Fitting a nanobody to a Geminicoccus response regulator

How does a protein grip a surface where oily side chains lie among acidic ones and stretches of loop backbone? Covering the oily groups is favorable, but any polar group taken away from water needs a new partner. This is the problem that a site on a response regulator from Geminicoccus poses for a nanobody. Every structure and binding effect described here comes from prediction, and none has been measured.

The target sequence, possibly one domain of the protein: MRTTGRSTWLEGARVFIADDEVLIAFDLEATFQSVGAQVVGPWFTLPEALASAQRDHIDVAVLDFRLGTETTEPVAHLLMKRQIPFLFYSGQRLPELLSCRGHVLVEKPAMNDCLVQAVARLMPSP

The starting nanobody: QVQLQESGGGLEQPGGSLRLSCATSGVISGIRAMGWYRQAPGKQRELVATFLSDGRKEYADFVEGRFTISRDNAKNTVYLQMNGLRPEDTAVYYCHAAVRRPGRPYSEHYWGQGTQVTVSS

This is the structural model for those sequences.
């Protein structure tokens, strides 16, 4: 039942956010809340993100590639194991060796509508 | 519940300085970020500076090195030292806290009542 203007696909969805750039993280939070999603996080450190990725209910995730000096690859692996879809939202060019296979990369900065649509496309079809 | 009380606003001349304070009371455990937003008339509220629980600080680009956020852990107080004030800095400045409670996967956001900063020409 998804159409143009995919924002309604995220109504009630639990969107996990890990990004240690606070301005961006809170802007992402507000963006997804504005389309009816519930935000899990945002998480600013790898230990927090890992704890949440292990045990919280998550429908879709948005990951910065780095949290401080560490990467979110361990978070991505946990989400893959739980079959939770995710994308990377990063201003860094990802080395081929560090890329998680088969996952979407959205480069910063992106328009909020573009990011919402990219996340919505990750959700299972109703 | 977290309660935030700002102080230190006022009228200043361009190039002048002000120091804003934000006192925290209530249940202060779980504060993940604490800082300052501002809202000028007719504009959206925007982040100015924030202090993360791990000690990192972030500033909006428009700050351009003029403001410094700091925290006194003993007093549970966050400060914004504002130097090099410009007329464009005129706004209501709000203290903000993002809190995560144990067992909850989301942040709760708390706001102060705001303190007016006015920079005249």
């Amino acid at each position: 039942m998804r159409t143009t203007g995919r924002s309604t696909w995220l109504e009630g969805a639990r969107v996990f956010i890990a990004d240690d750039e606070v301005l961006i993280a809170f802007d992402l939070e507000a963006t997804f809340q504005s389309v009816g999603a519930q935000v899990v996080g945002p998480w600013f450190t790898l230990p927090e993100a890992l704890a949440s990725a292990q045990r919280d209910h998550i429908d879709v995730a948005v990951l910065d590639f780095r949290l401080g000096t560490e990467t979110t690859e361990p978070v991505a692996h946990l989400l893959m194991k739980r079959q939770i879809p995710f994308l990377f939202y990063s201003g860094q060019r990802l080395p081929e060796l560090l890329s998680c296979r088969g996952h979407v990369l959205v480069e910063k900065p992106a328009m909020n509508d573009c990011l919402v649509q990219a996340v919505a496309r990750l959700m299972p079809s109703p | 519940q977290v309660q935030l009380q700002e102080s230190g606003g006022g009228l200043e001349q361009p190039g002048g300085s002000l120091r804003l304070s934000c006192a925290t009371s209530g249940v202060i455990s779980g504060i993940r970020a604490m800082g300052w937003y501002r809202q000028a008339p007719g504009k959206q509220r925007e982040l100015v500076a924030t202090f993360l629980s791990d000690g990192r600080k972030e500033y909006a680009d428009f700050v351009e090195g003029r403001f410094t956020i700091s925290r006194d852990n003993a007093k549970n107080t966050v400060y914004l030292q504002m130097n090099g004030l410009r007329p464009e800095d005129t706004a209501v400045y709000y203290c903000h806290a993002a809190v995560r409670r144990p067992g909850r996967p989301y942040s709760e956001h708390y706001w102060g009542q705001g303190t007016q900063v006015t920079v005249s020409s």

Residues are numbered sequentially along each chain, not by an antibody scheme. Each step makes one or more replacements in the parent, the best design so far, and CDR1, CDR2 and CDR3 are the nanobody's binding loops. The starting design cannot be placed reliably on the target.

What does P105->S do in CDR3? It is predicted to be damaging, so the starting design remains the parent. Serine allows a loop more freedom than proline does, but neither version has a dependable position on the target, and contacts cannot explain the result.

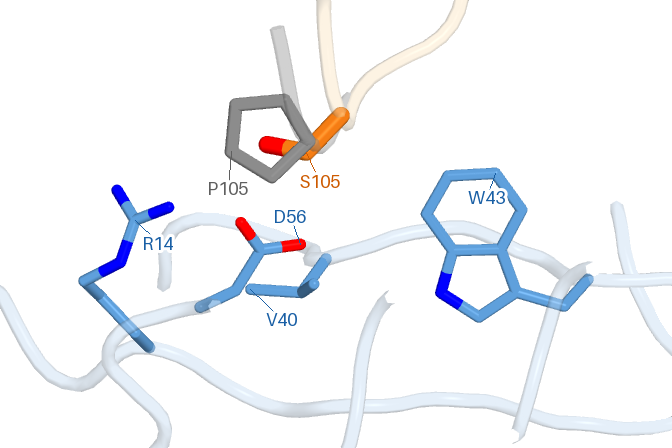
P105->S, with the old side chain in gray, the new one in orange, and target R14, V40, W43 and D56 in blue. Here and below, any dashes link polar atoms that lie close in one sampled model; a bond that most other predictions lack is treated as absent in the text.

How does L52->F fare in CDR2? This too is predicted to be damaging, and leucine stays. Phenylalanine is also hydrophobic, though larger and flatter. With both binding arrangements uncertain, no particular contact can be blamed.

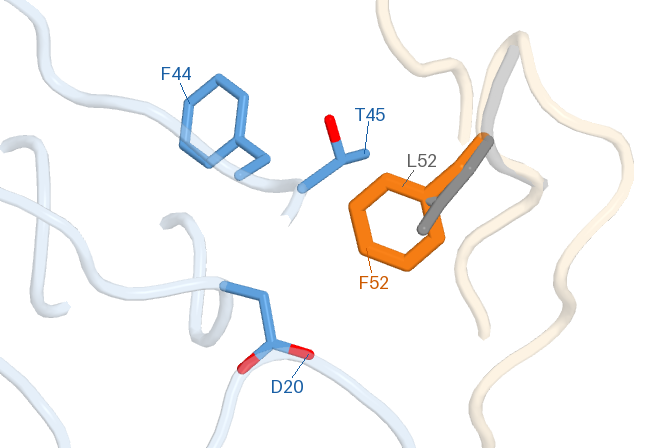
L52->F near target D20, F44 and T45, with the old binder laid onto the new pose.

What comes of R32->Q + K57->T, in CDR1 and CDR2? The pair is predicted to be strongly advantageous and gives the new parent. A defined complex now appears, in which binder Q32 rests against target F44 and hydrogen-bonds to the backbone of target P42, while binder T57 makes no lasting contact. A neutral amide may suit this mix of ring and backbone better than arginine does, but the two replacements arrive together and neither can claim the gain alone.

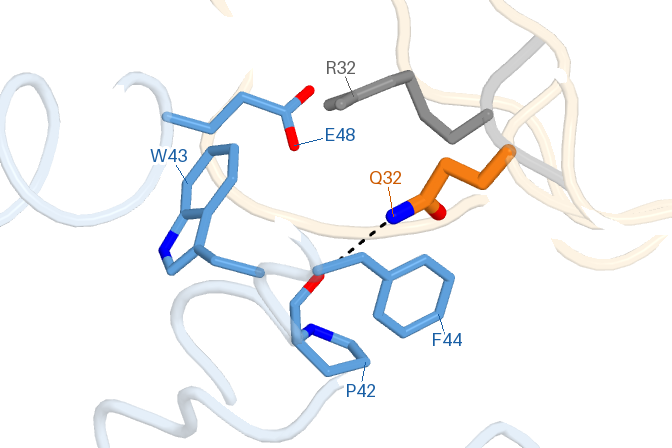
R32->Q beside target P42, W43, F44 and E48.

Can CDR3 exchange rings through Y106->F + H109->Y? The exchange is predicted to be severely damaging and is dropped. In the parent, Y106 only grazes target V39 and G41, whereas H109 lies against target F26 and E29 and hydrogen-bonds to the latter. The variant has no reliable placement. Tyrosine may be too long to reproduce the histidine's bond, although the effects of the two replacements cannot be separated.

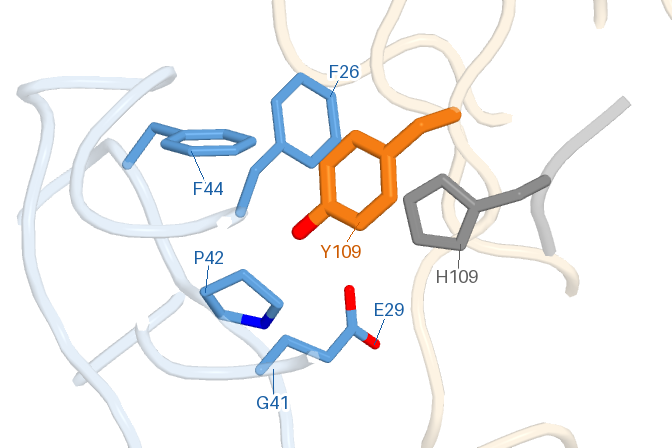
H109->Y among target F26, E29, G41, P42 and F44.

What if CDR3 takes on amides, with H96->Q + Y106->N? Heavy damage is predicted, and the parent stands. Binder H96 had leaned on target F26, and binder Y106 had skimmed target V39 and G41, but the complex is now undefined. Losing a ring against that phenylalanine is a plausible cause, though this step does not isolate it.

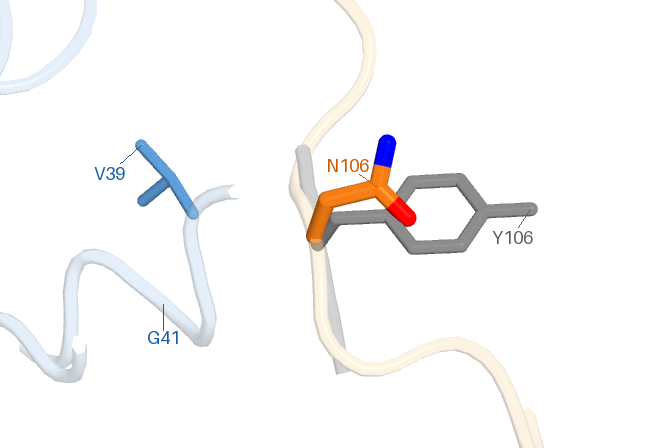
Y106->N next to target V39 and G41.

Where does R100->Q + H109->F, also in CDR3, lead? It is predicted to be severely damaging, so neither replacement is kept. The parent's R100 hydrogen-bonds to the backbone of target G41 and P42 and lies along target G41 and W43. Glutamine is shorter and uncharged, and phenylalanine cannot make the bond from binder H109 to target E29. Either loss could explain why the variant finds no clear position.

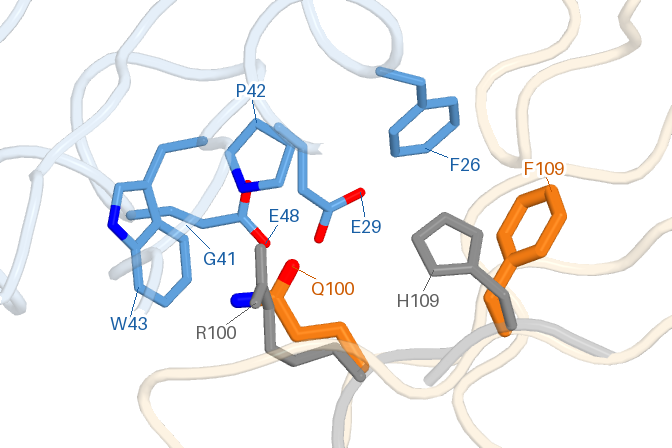
R100->Q + H109->F laid onto the earlier design's pose, with target F26, E29, G41, P42, W43 and E48.

How does L52->F behave in the present parent? Here it is predicted to be strongly damaging, and leucine is retained. Binder L52 nestles against target V22 and F44, while the phenylalanine variant cannot be placed with confidence. The likely lesson is that a hydrophobic spot also demands a particular shape, which a bulky, rigid ring may not match.

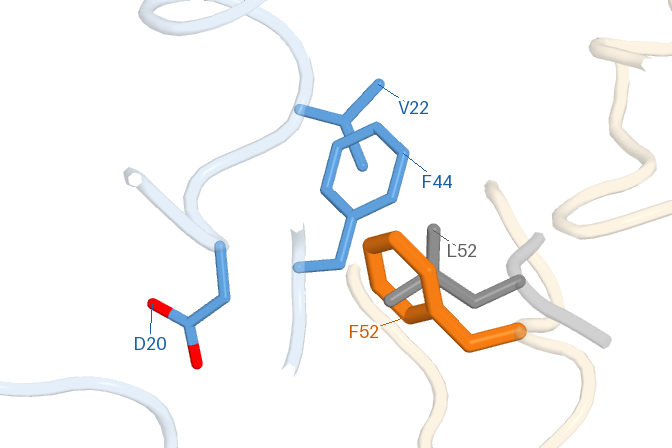
L52->F beside target D20, V22 and F44.

What follows from R100->E in CDR3? The charge reversal is predicted to be highly damaging and is discarded. Arginine's bonds to the target backbone and its contacts with target G41 and W43 give way to an uncertain complex. Glutamate cannot donate hydrogen bonds to backbone carbonyls, and it brings negative charge to an acidic site. Both features probably work against it.

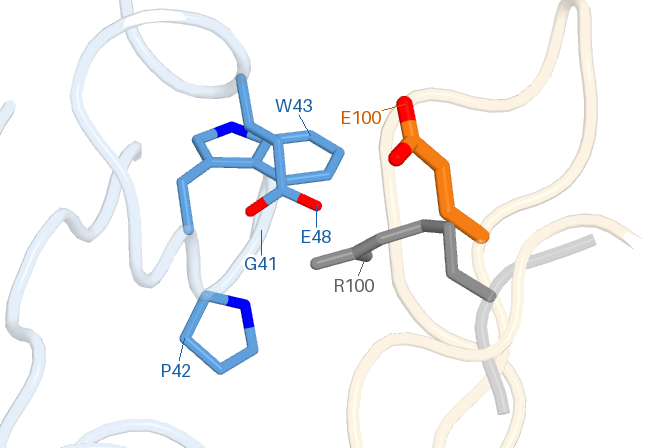
R100->E with target G41, P42, W43 and E48.

What about E58->Q in CDR2? This replacement is predicted to be advantageous and joins the parent. Both side chains sit against target E21 and V22, but the hydrogen bonds shift from the backbone of target V22 and L23 to that of target D20 and V22. Glutamine keeps the same reach and can donate as well as accept a bond. It probably also relieves repulsion from the acidic target residues D20 and E21.

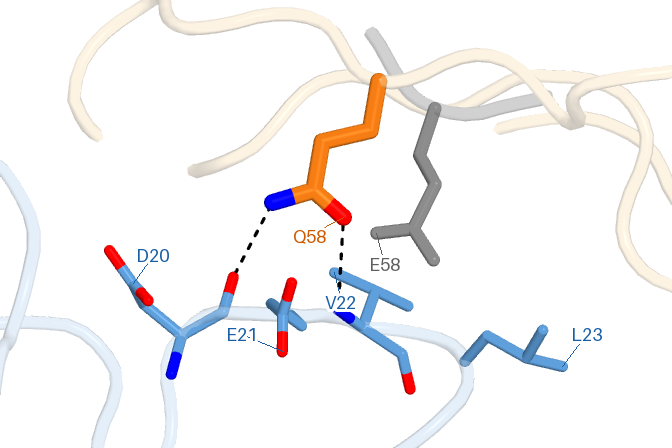
E58->Q alongside target D20, E21, V22 and L23.

Does Q58->N, at the same position, make a difference? It is predicted to be severely damaging, so glutamine stays. Asparagine only brushes target D20, E21 and V22, without glutamine's backbone bonds, and binder Q32 also loses its bond to target P42. The amide is the same but the chain is one carbon shorter, which suggests that neutrality helps here only if the side chain can reach its partners.

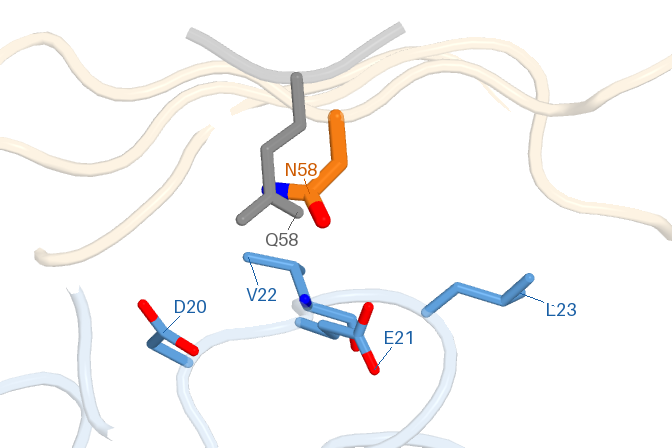
Q58->N alongside target D20, E21, V22 and L23.

What happens with L52->F + S107->D, spanning CDR2 and CDR3? The combination is predicted to be very damaging and is set aside. The parent's L52 meets target V22 and F44, and its S107 lightly touches target F26, E29, G41 and P42, but the variant has no trustworthy placement. Aspartate might be repelled by target E29. However, L52->F has already done harm alone, so the aspartate's own effect is unknown.

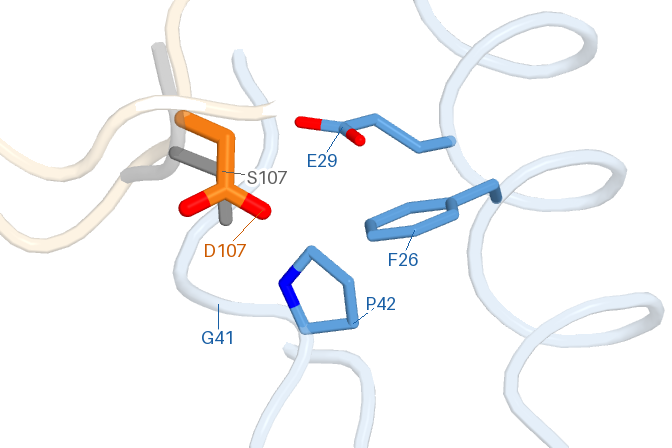
S107->D among target F26, E29, G41 and P42.

How does CDR2 respond to D54->T? The replacement is predicted to be tolerated, with no clear gain, and the parent is unchanged. Either side chain makes only glancing contact with target T45, as expected at the rim of an interface. Binder R56 loses its hydrogen bond to the backbone of target F44, at no evident net cost.

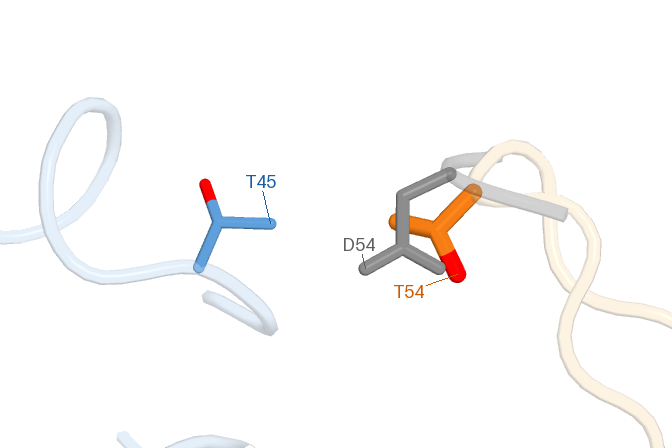
D54->T next to target T45.

What is the effect of L52->T in the same loop? It is predicted to be damaging and is not carried forward. Threonine still meets target F44 but no longer reaches target V22, and the bond from binder Q32 to target P42 disappears. Taken with the phenylalanine results, this suggests that leucine is large enough to bridge target V22 and F44 without crowding them.

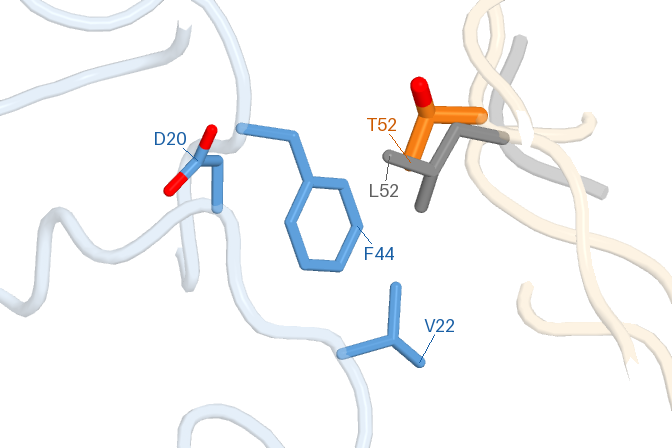
L52->T beside target D20, V22 and F44.

How does CDR3 take R100->Y + H109->N? Severe damage is predicted, leaving the parent in place. Binder R100 had engaged target G41, P42 and W43, and binder H109 had engaged target F26 and E29, whereas the variant settles into no convincing complex. Tyrosine lacks arginine's charged, branching tip, and asparagine lacks histidine's ring. Either or both may matter.

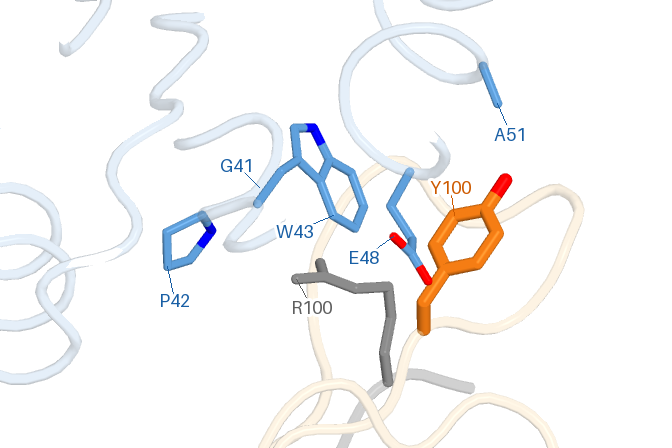
R100->Y with target G41, P42, W43, E48 and A51.

What does Y106->Q do in CDR3? It is predicted to be tolerated, essentially neutral, so the parent keeps tyrosine. Glutamine skims target V39 and G41 just as tyrosine does. The ring seems dispensable, which hints that the earlier paired losses owed more to binder positions 96 and 109, although those steps put different residues at 106.

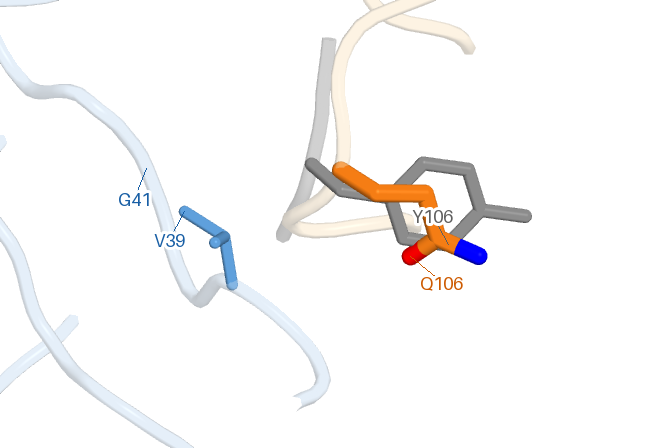
Y106->Q next to target V39 and G41.

And what of its neighbor, with S107->L? This is predicted to be advantageous, and the variant becomes the parent. Where serine made only faint contacts, leucine settles against target F26 and P42, probably covering hydrophobic surface that serine left open. In exchange, binder Q32 loses its bond to target P42, binder A33 its contact with target F26, and binder R100 its contact with target G41. The Q32 bond therefore looks expendable, and its loss may not be what hurt in earlier steps.

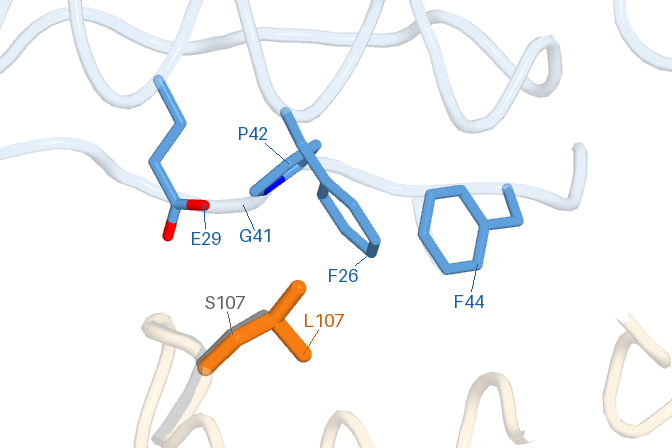
S107->L among target F26, E29, G41, P42 and F44.

What results from A98->G in CDR3? It is predicted to be tolerated, about level with the parent, which keeps alanine. Glycine gives up the methyl group that touched target F26, and binder Q58 no longer rests against target V22. The contacts do not explain why these losses cost so little.

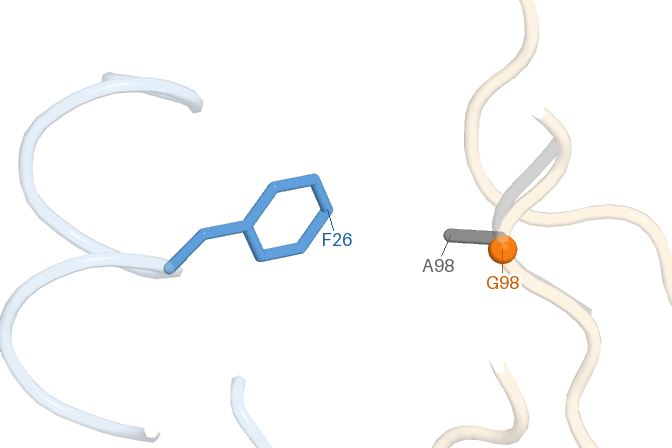
A98->G next to target F26.

The best design overall carries R32->Q + K57->T + E58->Q + S107->L. It is predicted to be far better than the start, and its interface is modelled with confidence.

Its sequence: QVQLQESGGGLEQPGGSLRLSCATSGVISGIQAMGWYRQAPGKQRELVATFLSDGRTQYADFVEGRFTISRDNAKNTVYLQMNGLRPEDTAVYYCHAAVRRPGRPYLEHYWGQGTQVTVSS

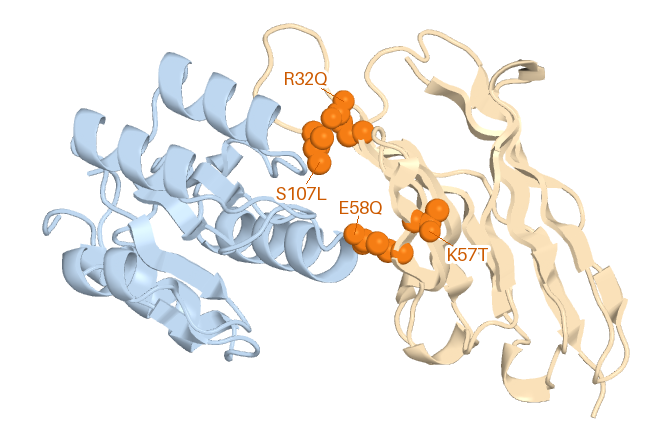
The whole final complex, with the target in pale blue, the binder in pale orange and the side chains that differ from the start as orange spheres.

So what does this target want from a binder? The predictions favor well-fitted cover for two hydrophobic patches. Target V22 and F44 are bridged by binder L52, with binder T50 against the valine and binder Q32 against the phenylalanine. Leucine does better at 52 than either the larger or the smaller residue tried, and Q32 is favored in the company of binder T57. Target F26 is surrounded by binder H96, A98, L107 and H109, with leucine preferred to serine at 107.

Around these patches, the predictions favor polar side chains that can reach their partners. Glutamine at binder 58 bonds to the backbone of target D20 and V22, arginine at binder 100 bonds to the backbone of target P42 while lying on target W43, and histidine at binder 109 bonds to target E29. The model also shows binder R56 forming a salt bridge with target D20, and binder P105 touching target V40 and bonding backbone to backbone with target G41. Binder positions 54, 98 and 106 each accept at least one alternative.

The predictions argue against acids at binder positions 58 and 100, a shortened amide at 58, and phenylalanine or threonine at 52. They also counsel keeping binder H96 and H109, since every step that replaces either is predicted to be severely damaging, though neither is ever replaced alone.